The target is VV2750, a UPF0231 family protein from Vibrio vulnificus. Its site combines a stretch of β-strands, a neighboring helical segment and loops rich in acidic residues.

Target sequence: MDYEFKKNILDGHYYCHCSMDHEIVGRWVQEEIGKESTKIAQVLALIVAARSNPTEELCLNGTEISLMICGDEVTVQDNALLHSYELEAESEFELYDCESVACCGLEDFEQLIQQWQLFVRR

The binder is an antibody Fv, which starts as: VH: QVQLVQSGAEVKKPGSSVKVSCKASGYNFNNFRISWVRQAPGQGLEWMGRILPALGTTNYAQKFQGRVTITADKSTSTAYMELSSLRSEDTAVYYCAREGLPLFAPHVFLYWGQGTTVTVSS VL: QSVLTQPPSASGTPGQRVTISCSGSSSNIGSYSVNWYQQLPGTAPKLLIYDNKRPRRGVPDRFSGSKSGTSASLAISGLQSEDEADYYCAAWDSSLSAVVFGGGIKLTVL

The predicted pose of the binder on its target:
């Protein structure tokens, strides 16, 4: 997973663009976490908890995008999937897979969050 | 339309290995875990393990640790289960099954392959 | 031995309500959602109920699931002859790091 950070000085917003198949991870970082040090610290603590409890499913529910960590697997999902009450609807999002759901390794995810933390402090 | 199509029946001798394939179509293969479940004649269902194709990460039931290897080929959307050191009690129907998304329907087997009969006899 | 305990068989007559039980522990049913599968002879299992009580699309309303403590139940009201099948409960077990199944229950419609 490759990523690029940008600060737009005119609007003050911080942007995180992740490579193909991981676009929603970048959206989650910029929209759910942003520059808030308390939210960044919560995510880093969740990563520590996931390493200590590799058989547990640890969730962080966002307003529009949510995250789960289980063992070394990190999943980021658009909450729009929760608007369906039917299990088969999961497959209907295949045209939006990079916009609706992505998976990455825990080590890569931690590096992303640490690099984001450094970026937004500048 | 989601479909899982498995390789054909196999007859094996004790001590050999078998590799069963599961070709997936109709969804984004990388983002959904695939589990392998077997059923001996007249017996119940037994979970063997799973893979997340996006990361290649696996989880094996302890009974099969050291004998089972689950892999995925993202380019062909195909999962494989290889069971080594076969015994007569490994005679069973072997199923692949796709899980739901981690944050929506973890450990839910909505779509199943047709099953692959493996017979271990001398 | 199955990690989840089900009676080996159950029976009912057309139109009756039958309840199929599944007993587990705090490491599985007590902490994780229960799913139910129907298996007709010679076929792959078919999902009926997920997340304790949510029906799969196309499953008749006469199938319902519930969970209390470390036990779960599948109820079939208005029993029909096509309901004759094997039924399995399943859940994640964190102590085993595995999906665990009940031993299966053969439902006979008399």
């Amino acid at each position: 997973m490759d990523y690029e950070f940008k600060k737009n000085i005119l609007d003050g917003h911080y942007y995180c663009h992740c490579s193909m198949d991981h676009e929603i991870v970048g959206r989650w970082v910029q929209e759910e976490i942003g520059k808030e040090s308390t939210k960044i610290a919560q995510v880093l603590a969740l990563i520590v908890a996931a390493r200590s409890n590799p058989t547990e499913e640890l969730c962080l529910n966002g307003t529009e995008i949510s995250l789960m960590i289980c063992g070394d697997e990190v999943t980021v999902q658009d909450n729009a999937l929760l608007h369906s009450y039917e299990l088969e609807a999961e497959s209907e999002f295949e045209l939006y897979d990079c916009e609706s759901v992505a998976c990455c390794g825990l080590e890569d995810f931690e590096q992303l969050i640490q690099q984001w933390q450094l970026f937004v402090r500048r | 339309q989601v479909q899982l199509v498995q390789s054909g029946a196999e007859v094996k001798k004790p001590g050999s290995s078998v590799k069963v394939s599961c070709k997936a179509s109709g969804y984004n293969f990388n983002n959904f875990r695939i589990s392998w479940v077997r059923q001996a004649p007249g017996q119940g269902l037994e979970w063997m393990g799973r893979i997340l194709p996006a990361l290649g990460t696996t989880n094996y039931a302890q009974k099969f640790q050291g004998r089972v290897t689950i892999t995925a080929d993202k380019s062909t959307s195909t999962a494989y289960m290889e069971l080594s050191s076969l015994r007569s009690e490994d005679t069973a129907v072997y199923y692949c099954a796709r899980e739901g998304l981690p944050l929506f329907a973890p450990h839910v087997f909505l779509y199943w392959g047709q099953g692959t009969t493996v017979t271990v006899s001398s | 031995q199955s990690v989840l305990t089900q009676p080996p068989s159950a029976s009912g007559t057309p139109g009756q309500r039958v309840t199929i039980s599944c007993s587990g522990s705090s490491s599985n049913i007590g902490s994780y959602s229960v799913n139910w599968y129907q298996q007709l002879p010679g076929t792959a299992p078919k999902l009926l109920i997920y997340d304790n009580k949510r029906p799969r699309r196309g499953v008749p309303d006469r199938f319902s699931g519930s969970k209390s403590g470390t036990s779960a139940s599948l109820a079939i009201s208005g029993l029909q002859s096509e309901d004759e099948a094997d039924y399995y409960c399943a859940a994640w077990d964190s102590s085993l790091s595995a999906v665990v199944f009940g031993g299966g229950i053969k439902l006979t419609v008399l």

Heavy- and light-chain residues carry the prefixes H: and L:, while target residues have none. Numbering runs sequentially along each chain, not by an antibody scheme. At the start, CDR-H3 lies across M68, T75 and Q77, CDR-H2 covers E73, and CDR-L2 faces E86 and E88.

All structures and outcomes here come from computational prediction, and none from an assay. Each design is compared with its parent sequence, the best one so far.

## H:L52M/H:F104I

What happens when H:L52M/H:F104I exchanges hydrophobic side chains in CDR-H2 and CDR-H3? Predicted binding is about the same, so the parent sequence stays. Methionine covers E73 and C103 as leucine does, while H:I104 trades L82 and L87 for Q77, L81 and Y85, apparently an even exchange.

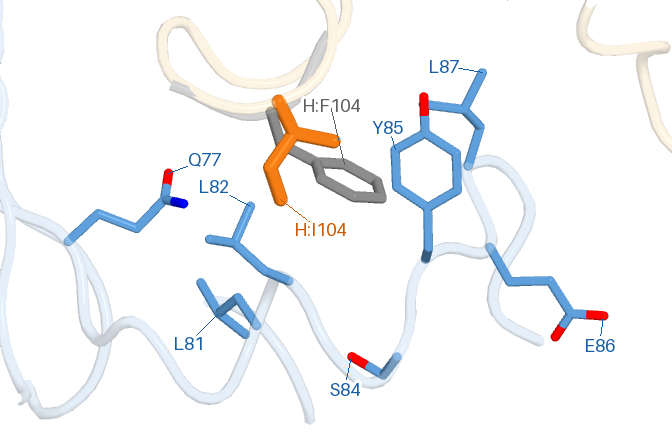
H:F104I near Q77, L81, L82 and Y85, with the old side chain gray, the new one orange and target residues blue. Throughout, dashed lines are the polar contacts of just the one model drawn; the discussion ignores those that don't recur across predictions.

## H:L52F/H:L55F

Does CDR-H2 suit the aromatic rings of H:L52F/H:L55F? This design is predicted to bind worse. Both rings reach E73 and C103, but the antibody shifts and H:R33 switches its salt bridge from E73 to E57. The extra bulk may disturb the fit around E73.

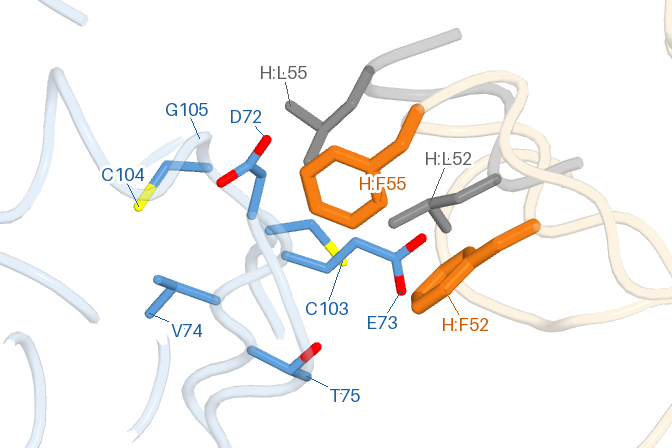
H:L52F/H:L55F beside E73, C103 and C104.

## H:N28F/H:R33P

How does CDR-H1 respond to H:N28F/H:R33P? Predicted binding is far worse, and the antibody cannot be placed reliably. In the parent, H:N28 hydrogen-bonds to D97 and H:R33 pairs with E73. Neither new side chain can do that polar work, and proline may also distort the backbone.

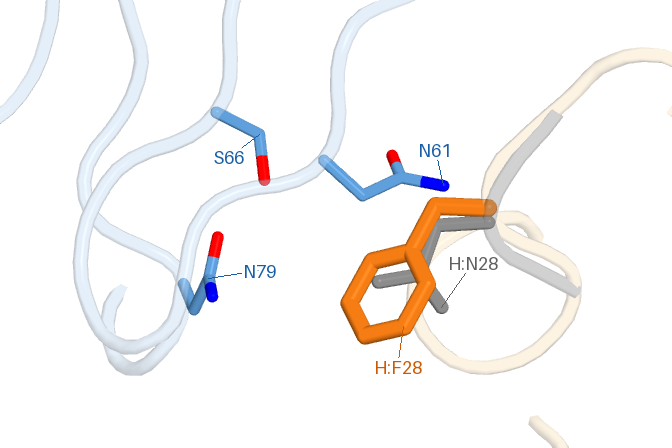
H:N28F near N61, S66 and N79, with the parent laid onto the new pose.

## H:E99P/H:L103A

What does H:E99P/H:L103A do in CDR-H3? It is predicted to bind better and becomes the parent sequence. Alanine gives up leucine's packing against S66 and L67, but keeps the backbone hydrogen bond to Q77 and rests on M68 and T75. The pose shifts, bringing H:F104 to C59 and S66.

Neither H:E99 nor H:P99 makes steady contact, though proline might stiffen the loop, and it removes a negative charge from a binder facing an acidic target. Either mutation could be responsible.

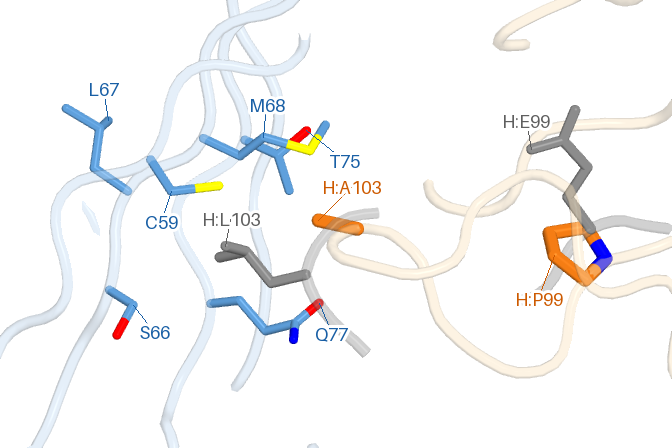
H:E99P/H:L103A with S66, M68, T75 and Q77.

## H:L101W/H:A103N

Can the same loop take H:L101W/H:A103N? The design is predicted to bind far worse, with no dependable pose. H:L101 packs against L81 and Y85 in the parent, and H:A103 against M68 and T75. Tryptophan may be too large for its place, or asparagine too large or polar for alanine's.

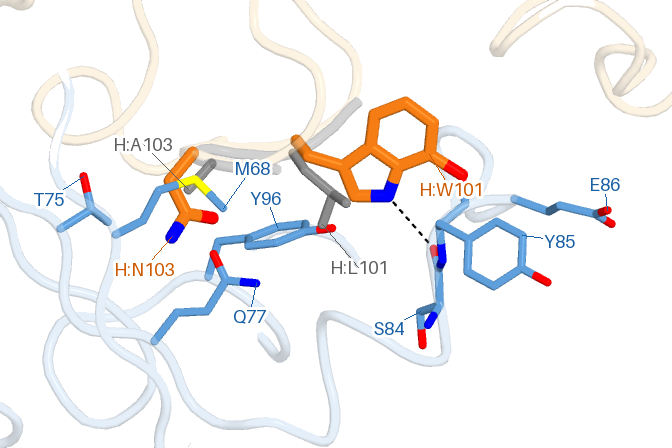
H:L101W/H:A103N with M68, Q77, Y85 and Y96.

## H:A103L/H:F104W

What if H:A103L/H:F104W restores leucine and enlarges its neighbor? Predicted binding becomes far worse. Leucine regains S66 and L67, while tryptophan leaves M68 and Q77 for N61 and L82. Contacts remain plentiful and do not explain the drop, although crowding is possible.

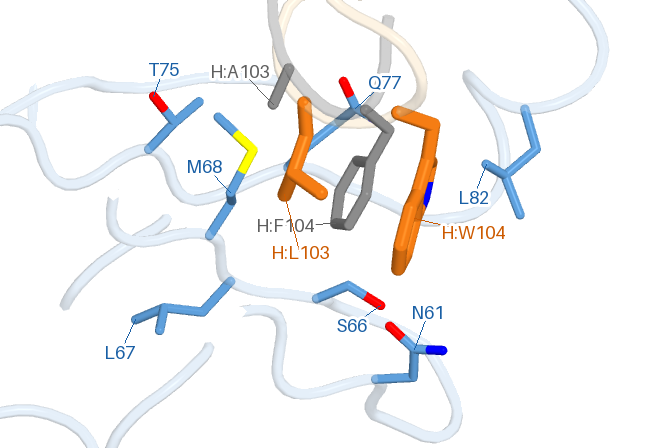
H:A103L/H:F104W among N61, S66, M68 and L82.

## H:L101V/H:F104W

How does that tryptophan fare with a smaller residue nearby, in H:L101V/H:F104W? This pair is predicted to bind worse. Valine keeps Y85 but loses L81. Tryptophan adds L67 and L82, yet H:A103 loses its backbone bond to Q77, suggesting a less well seated loop.

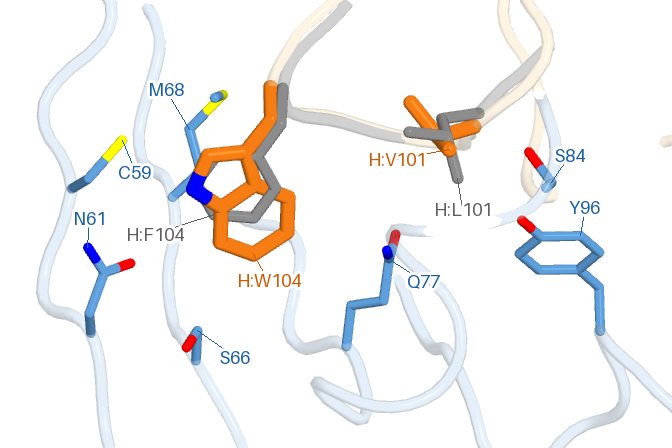
H:L101V/H:F104W with C59, S66, M68 and Q77.

## H:L55N/L:R57Y

What follows from changing both CDR2 loops with H:L55N/L:R57Y? Binding is predicted to be far worse, and the pose is uncertain. The parent's H:L55 lies against E73 and C104, and L:R57 against A89. Losing leucine's nonpolar surface is a plausible cause, but tyrosine may contribute.

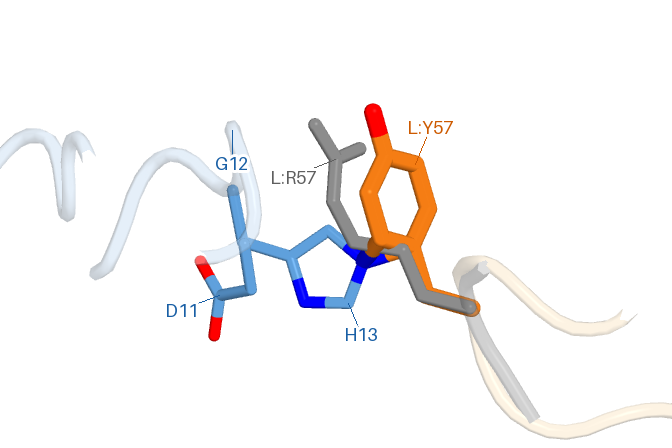
L:R57Y near D11, G12 and H13, with the parent laid onto the new pose.

## H:L52D/L:S97Y

How does H:L52D/L:S97Y, in CDR-H2 and CDR-L3, compare? It is predicted to bind far worse, and no trustworthy complex emerges. L:S97 only grazes T55, whereas H:L52 covers E73 and C103. An aspartate there would probably sacrifice packing and repel E73.

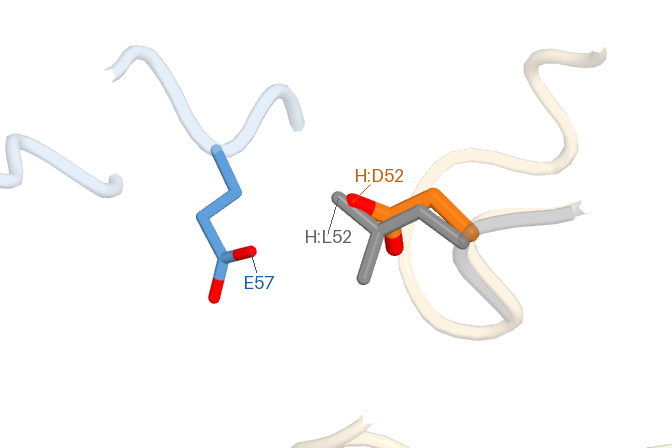
H:L52D near E57, with the parent laid onto the new pose.

## H:T57G/L:R57F

What is the net effect of H:T57G/L:R57F in the CDR2 loops? Predicted binding is slightly worse. Glycine loses threonine's hydrogen bond to E73. Meanwhile L:F57 exchanges A89 for E86, L87 and E88 and bonds backbone to backbone with Y85, perhaps offsetting part of the loss.

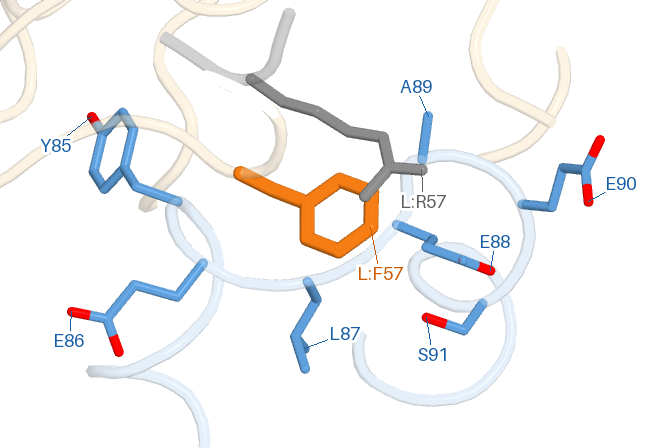
L:R57F beside Y85, E86, L87 and E88.

## H:A103F/H:A105P

What happens when H:A103F/H:A105P replaces two CDR-H3 alanines? The design is predicted to bind worse. H:F103 spreads onto C59, S66 and L67, while H:F104 loses C59, S66 and M68, so one ring appears to displace the other. H:P105, like the alanine before it, makes no steady contact.

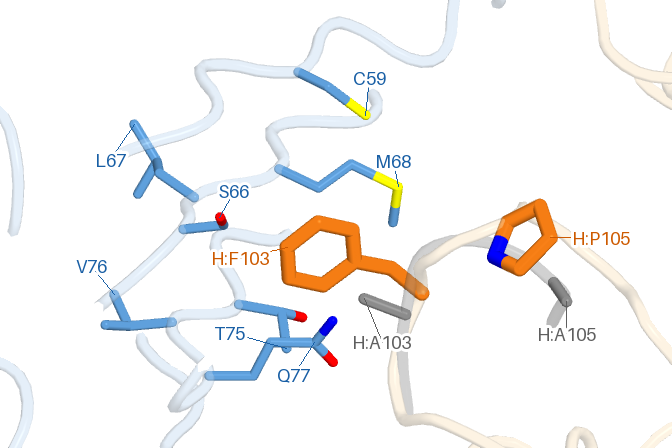
H:A103F/H:A105P with C59, S66, M68 and Q77.

## H:F32K/H:Y111N

Does H:F32K/H:Y111N, which removes aromatics from CDR-H1 and CDR-H3, matter? Yes, predicted binding is worse. Neither ring engages the target much: H:Y111 just brushes E92, and of the replacements only lysine skims E94. Yet the pose shifts and H:L101 leaves L81 and Y85, so the rings may help shape the loops.

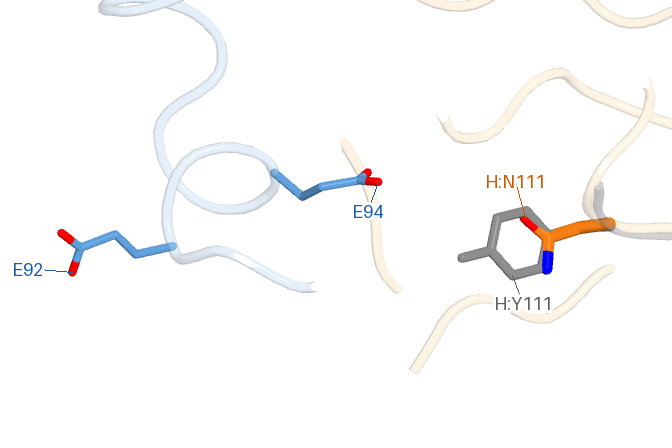
H:Y111N near E92 and E94.

## H:L55I/L:R57H

How do the CDR2 loops take H:L55I/L:R57H? Predicted binding is essentially unchanged, and the parent stays. Isoleucine preserves the packing on E73 and C104. Histidine leaves A89 and hydrogen-bonds with Y85, E86 and E88, with no evident net benefit.

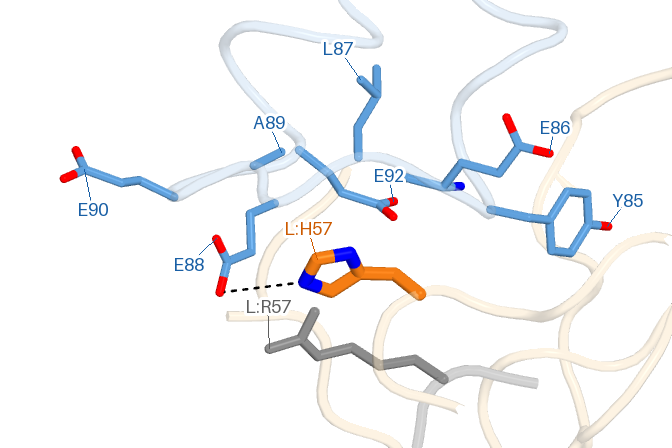
L:R57H beside Y85, E86, E88 and A89.

## L:R54H/L:R57I

What if L:R54H/L:R57I takes two arginines out of CDR-L2? The design is predicted to bind about as well and is not kept. The salt bridge from L:R54 to E86 disappears, while L:I57 contacts E86 instead of A89. These charges seem dispensable, or the new contacts compensate.

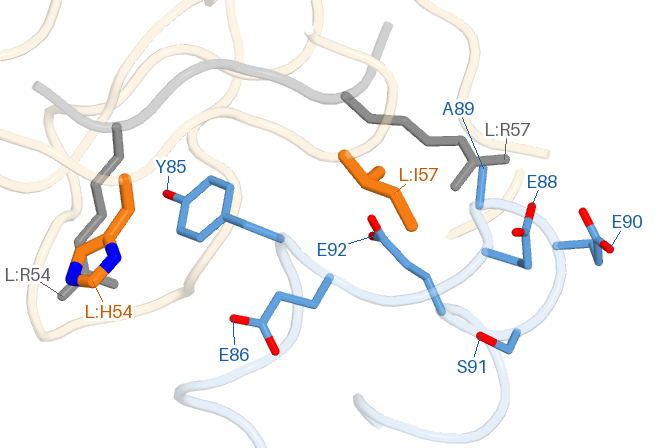
L:R54H/L:R57I with E86, E88 and A89.

## H:N28V/L:S97Q

Does H:N28V/L:S97Q, in CDR-H1 and CDR-L3, make a difference? Hardly any is predicted, so the parent remains. In a shifted pose, valine packs against L95 and C98 where asparagine only skims Y96 and C98, and glutamine sits more firmly on T55. Closer contact at these edges seems to count for little.

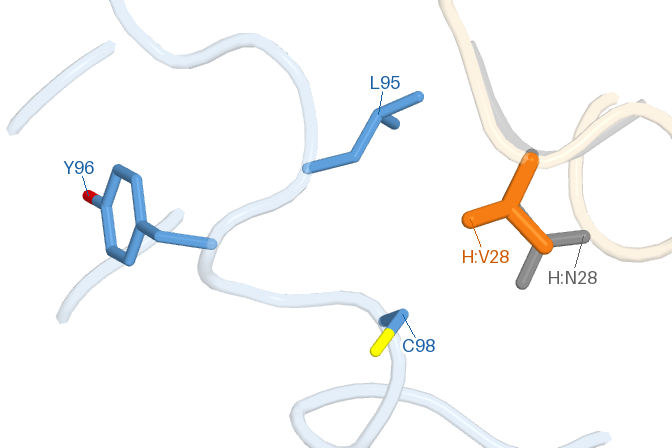
H:N28V beside L95, Y96 and C98.

## H:A105N/H:H107R

What comes of H:A105N/H:H107R in CDR-H3? It is predicted to bind slightly better and becomes the parent sequence. H:H107 has no steady contact at this stage, but arginine forms a salt bridge with E57 and a hydrogen bond to the T55 backbone. Its reach and charge probably help, although an indirect effect of H:N105, which stays off the target, cannot be excluded.

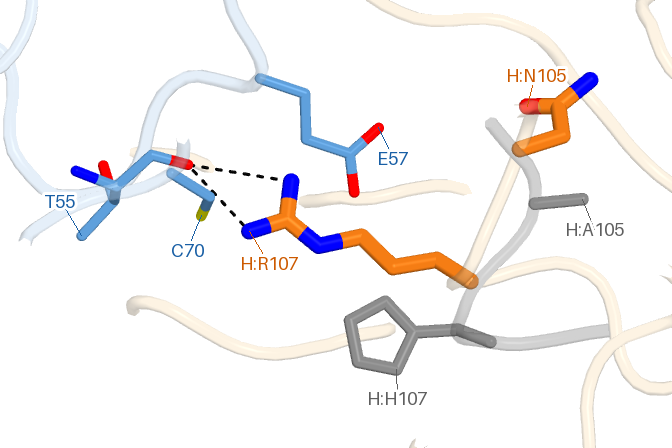
H:A105N/H:H107R with T55, E57 and C70.

## H:R98E/L:Y50V

How does H:R98E/L:Y50V, a CDR-H3 charge reversal with a framework mutation, fare? Predicted binding is far worse. The salt bridge from H:R98 to E92 and the packing of L:Y50 on Y85 both vanish, and as the antibody shifts, H:R50 parts from E73. Glutamate is probably unwelcome beside this acidic loop, though the lost ring may also matter.

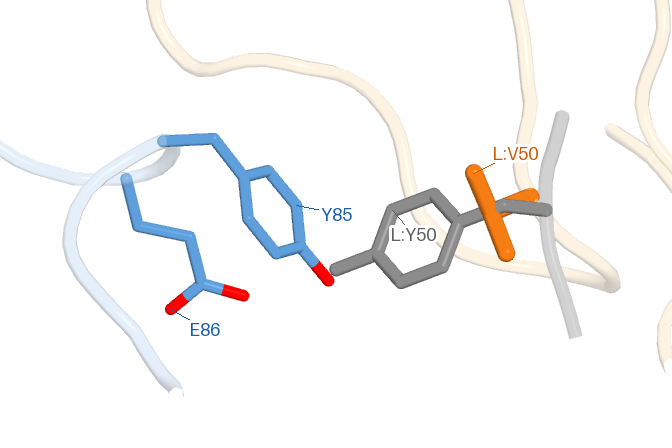
L:Y50V near Y85 and E86.

## H:G100P/L:A98G

What does altering backbone flexibility in both CDR3 loops with H:G100P/L:A98G do? The design is predicted to bind far better and becomes the parent sequence. Proline keeps glycine's backbone bond to Y96 and adds packing on Y85, which gains H:F104 and loses L:Y50. Neither L:A98 nor L:G98 makes steady contact. A stiffer CDR-H3 gathered around Y85 is the likelier explanation, but the mutations are not tested apart.

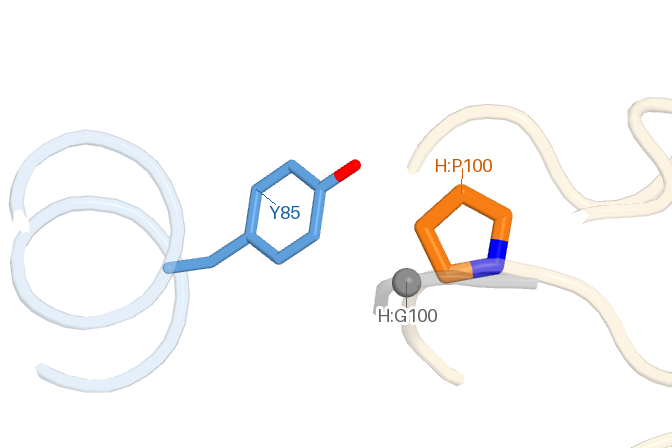
H:G100P beside Y85.

## H:A103Y/H:Y111E

How does CDR-H3 respond to H:A103Y/H:Y111E? It is predicted to bind far worse, with no reliable placement. Tyrosine may not fit where alanine meets M68, T75 and Q77. Glutamate replaces a residue that hydrogen-bonds to the E92 backbone and may be repelled there.

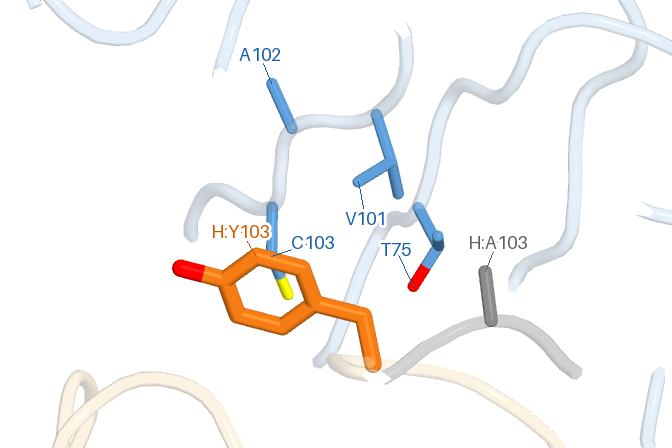
H:A103Y near T75, V101 and C103, with the parent laid onto the new pose.

## What the target wants

The best design carries H:E99P/H:G100P/H:L103A/H:A105N/H:H107R/L:A98G. Its interface is modelled with confidence, and it is predicted to bind far better than the start.

Final sequence: VH: QVQLVQSGAEVKKPGSSVKVSCKASGYNFNNFRISWVRQAPGQGLEWMGRILPALGTTNYAQKFQGRVTITADKSTSTAYMELSSLRSEDTAVYYCARPPLPAFNPRVFLYWGQGTTVTVSS VL: QSVLTQPPSASGTPGQRVTISCSGSSSNIGSYSVNWYQQLPGTAPKLLIYDNKRPRRGVPDRFSGSKSGTSASLAISGLQSEDEADYYCAAWDSSLSGVVFGGGIKLTVL

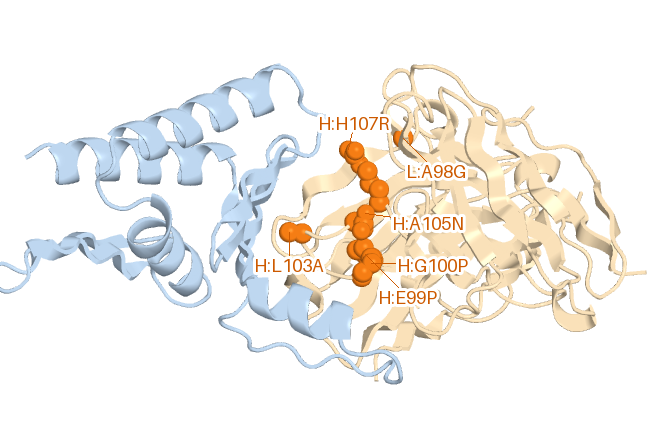
The final complex, with the target pale blue, the binder pale orange and the mutated side chains as orange spheres.

The predictions favor a proline-rich CDR-H3 that gathers H:P100, H:L101, H:F104 and H:L110 around Y85, while a small H:A103 sits on M68 and T75 with its backbone bonded to Q77. They also favor aliphatic side chains at H:L52 and H:L55, over E73, C103 and C104, with H:T57 hydrogen-bonding to E73.

Around this core, arginines meet the target's glutamates: H:R33 and H:R50 pair with E73, H:R107 with E57, H:R98 with E94 and L:R56 with E92. The edge positions H:N28, L:R54, L:R57 and L:S97 accept some substitutions without predicted gain.

The predictions disfavor enlarging H:A103, placing tryptophan at H:L101 or H:F104, making the CDR-H2 leucines aromatic or polar, and adding acidic residues at the interface. Because the mutations come in pairs, each of these preferences is an inference.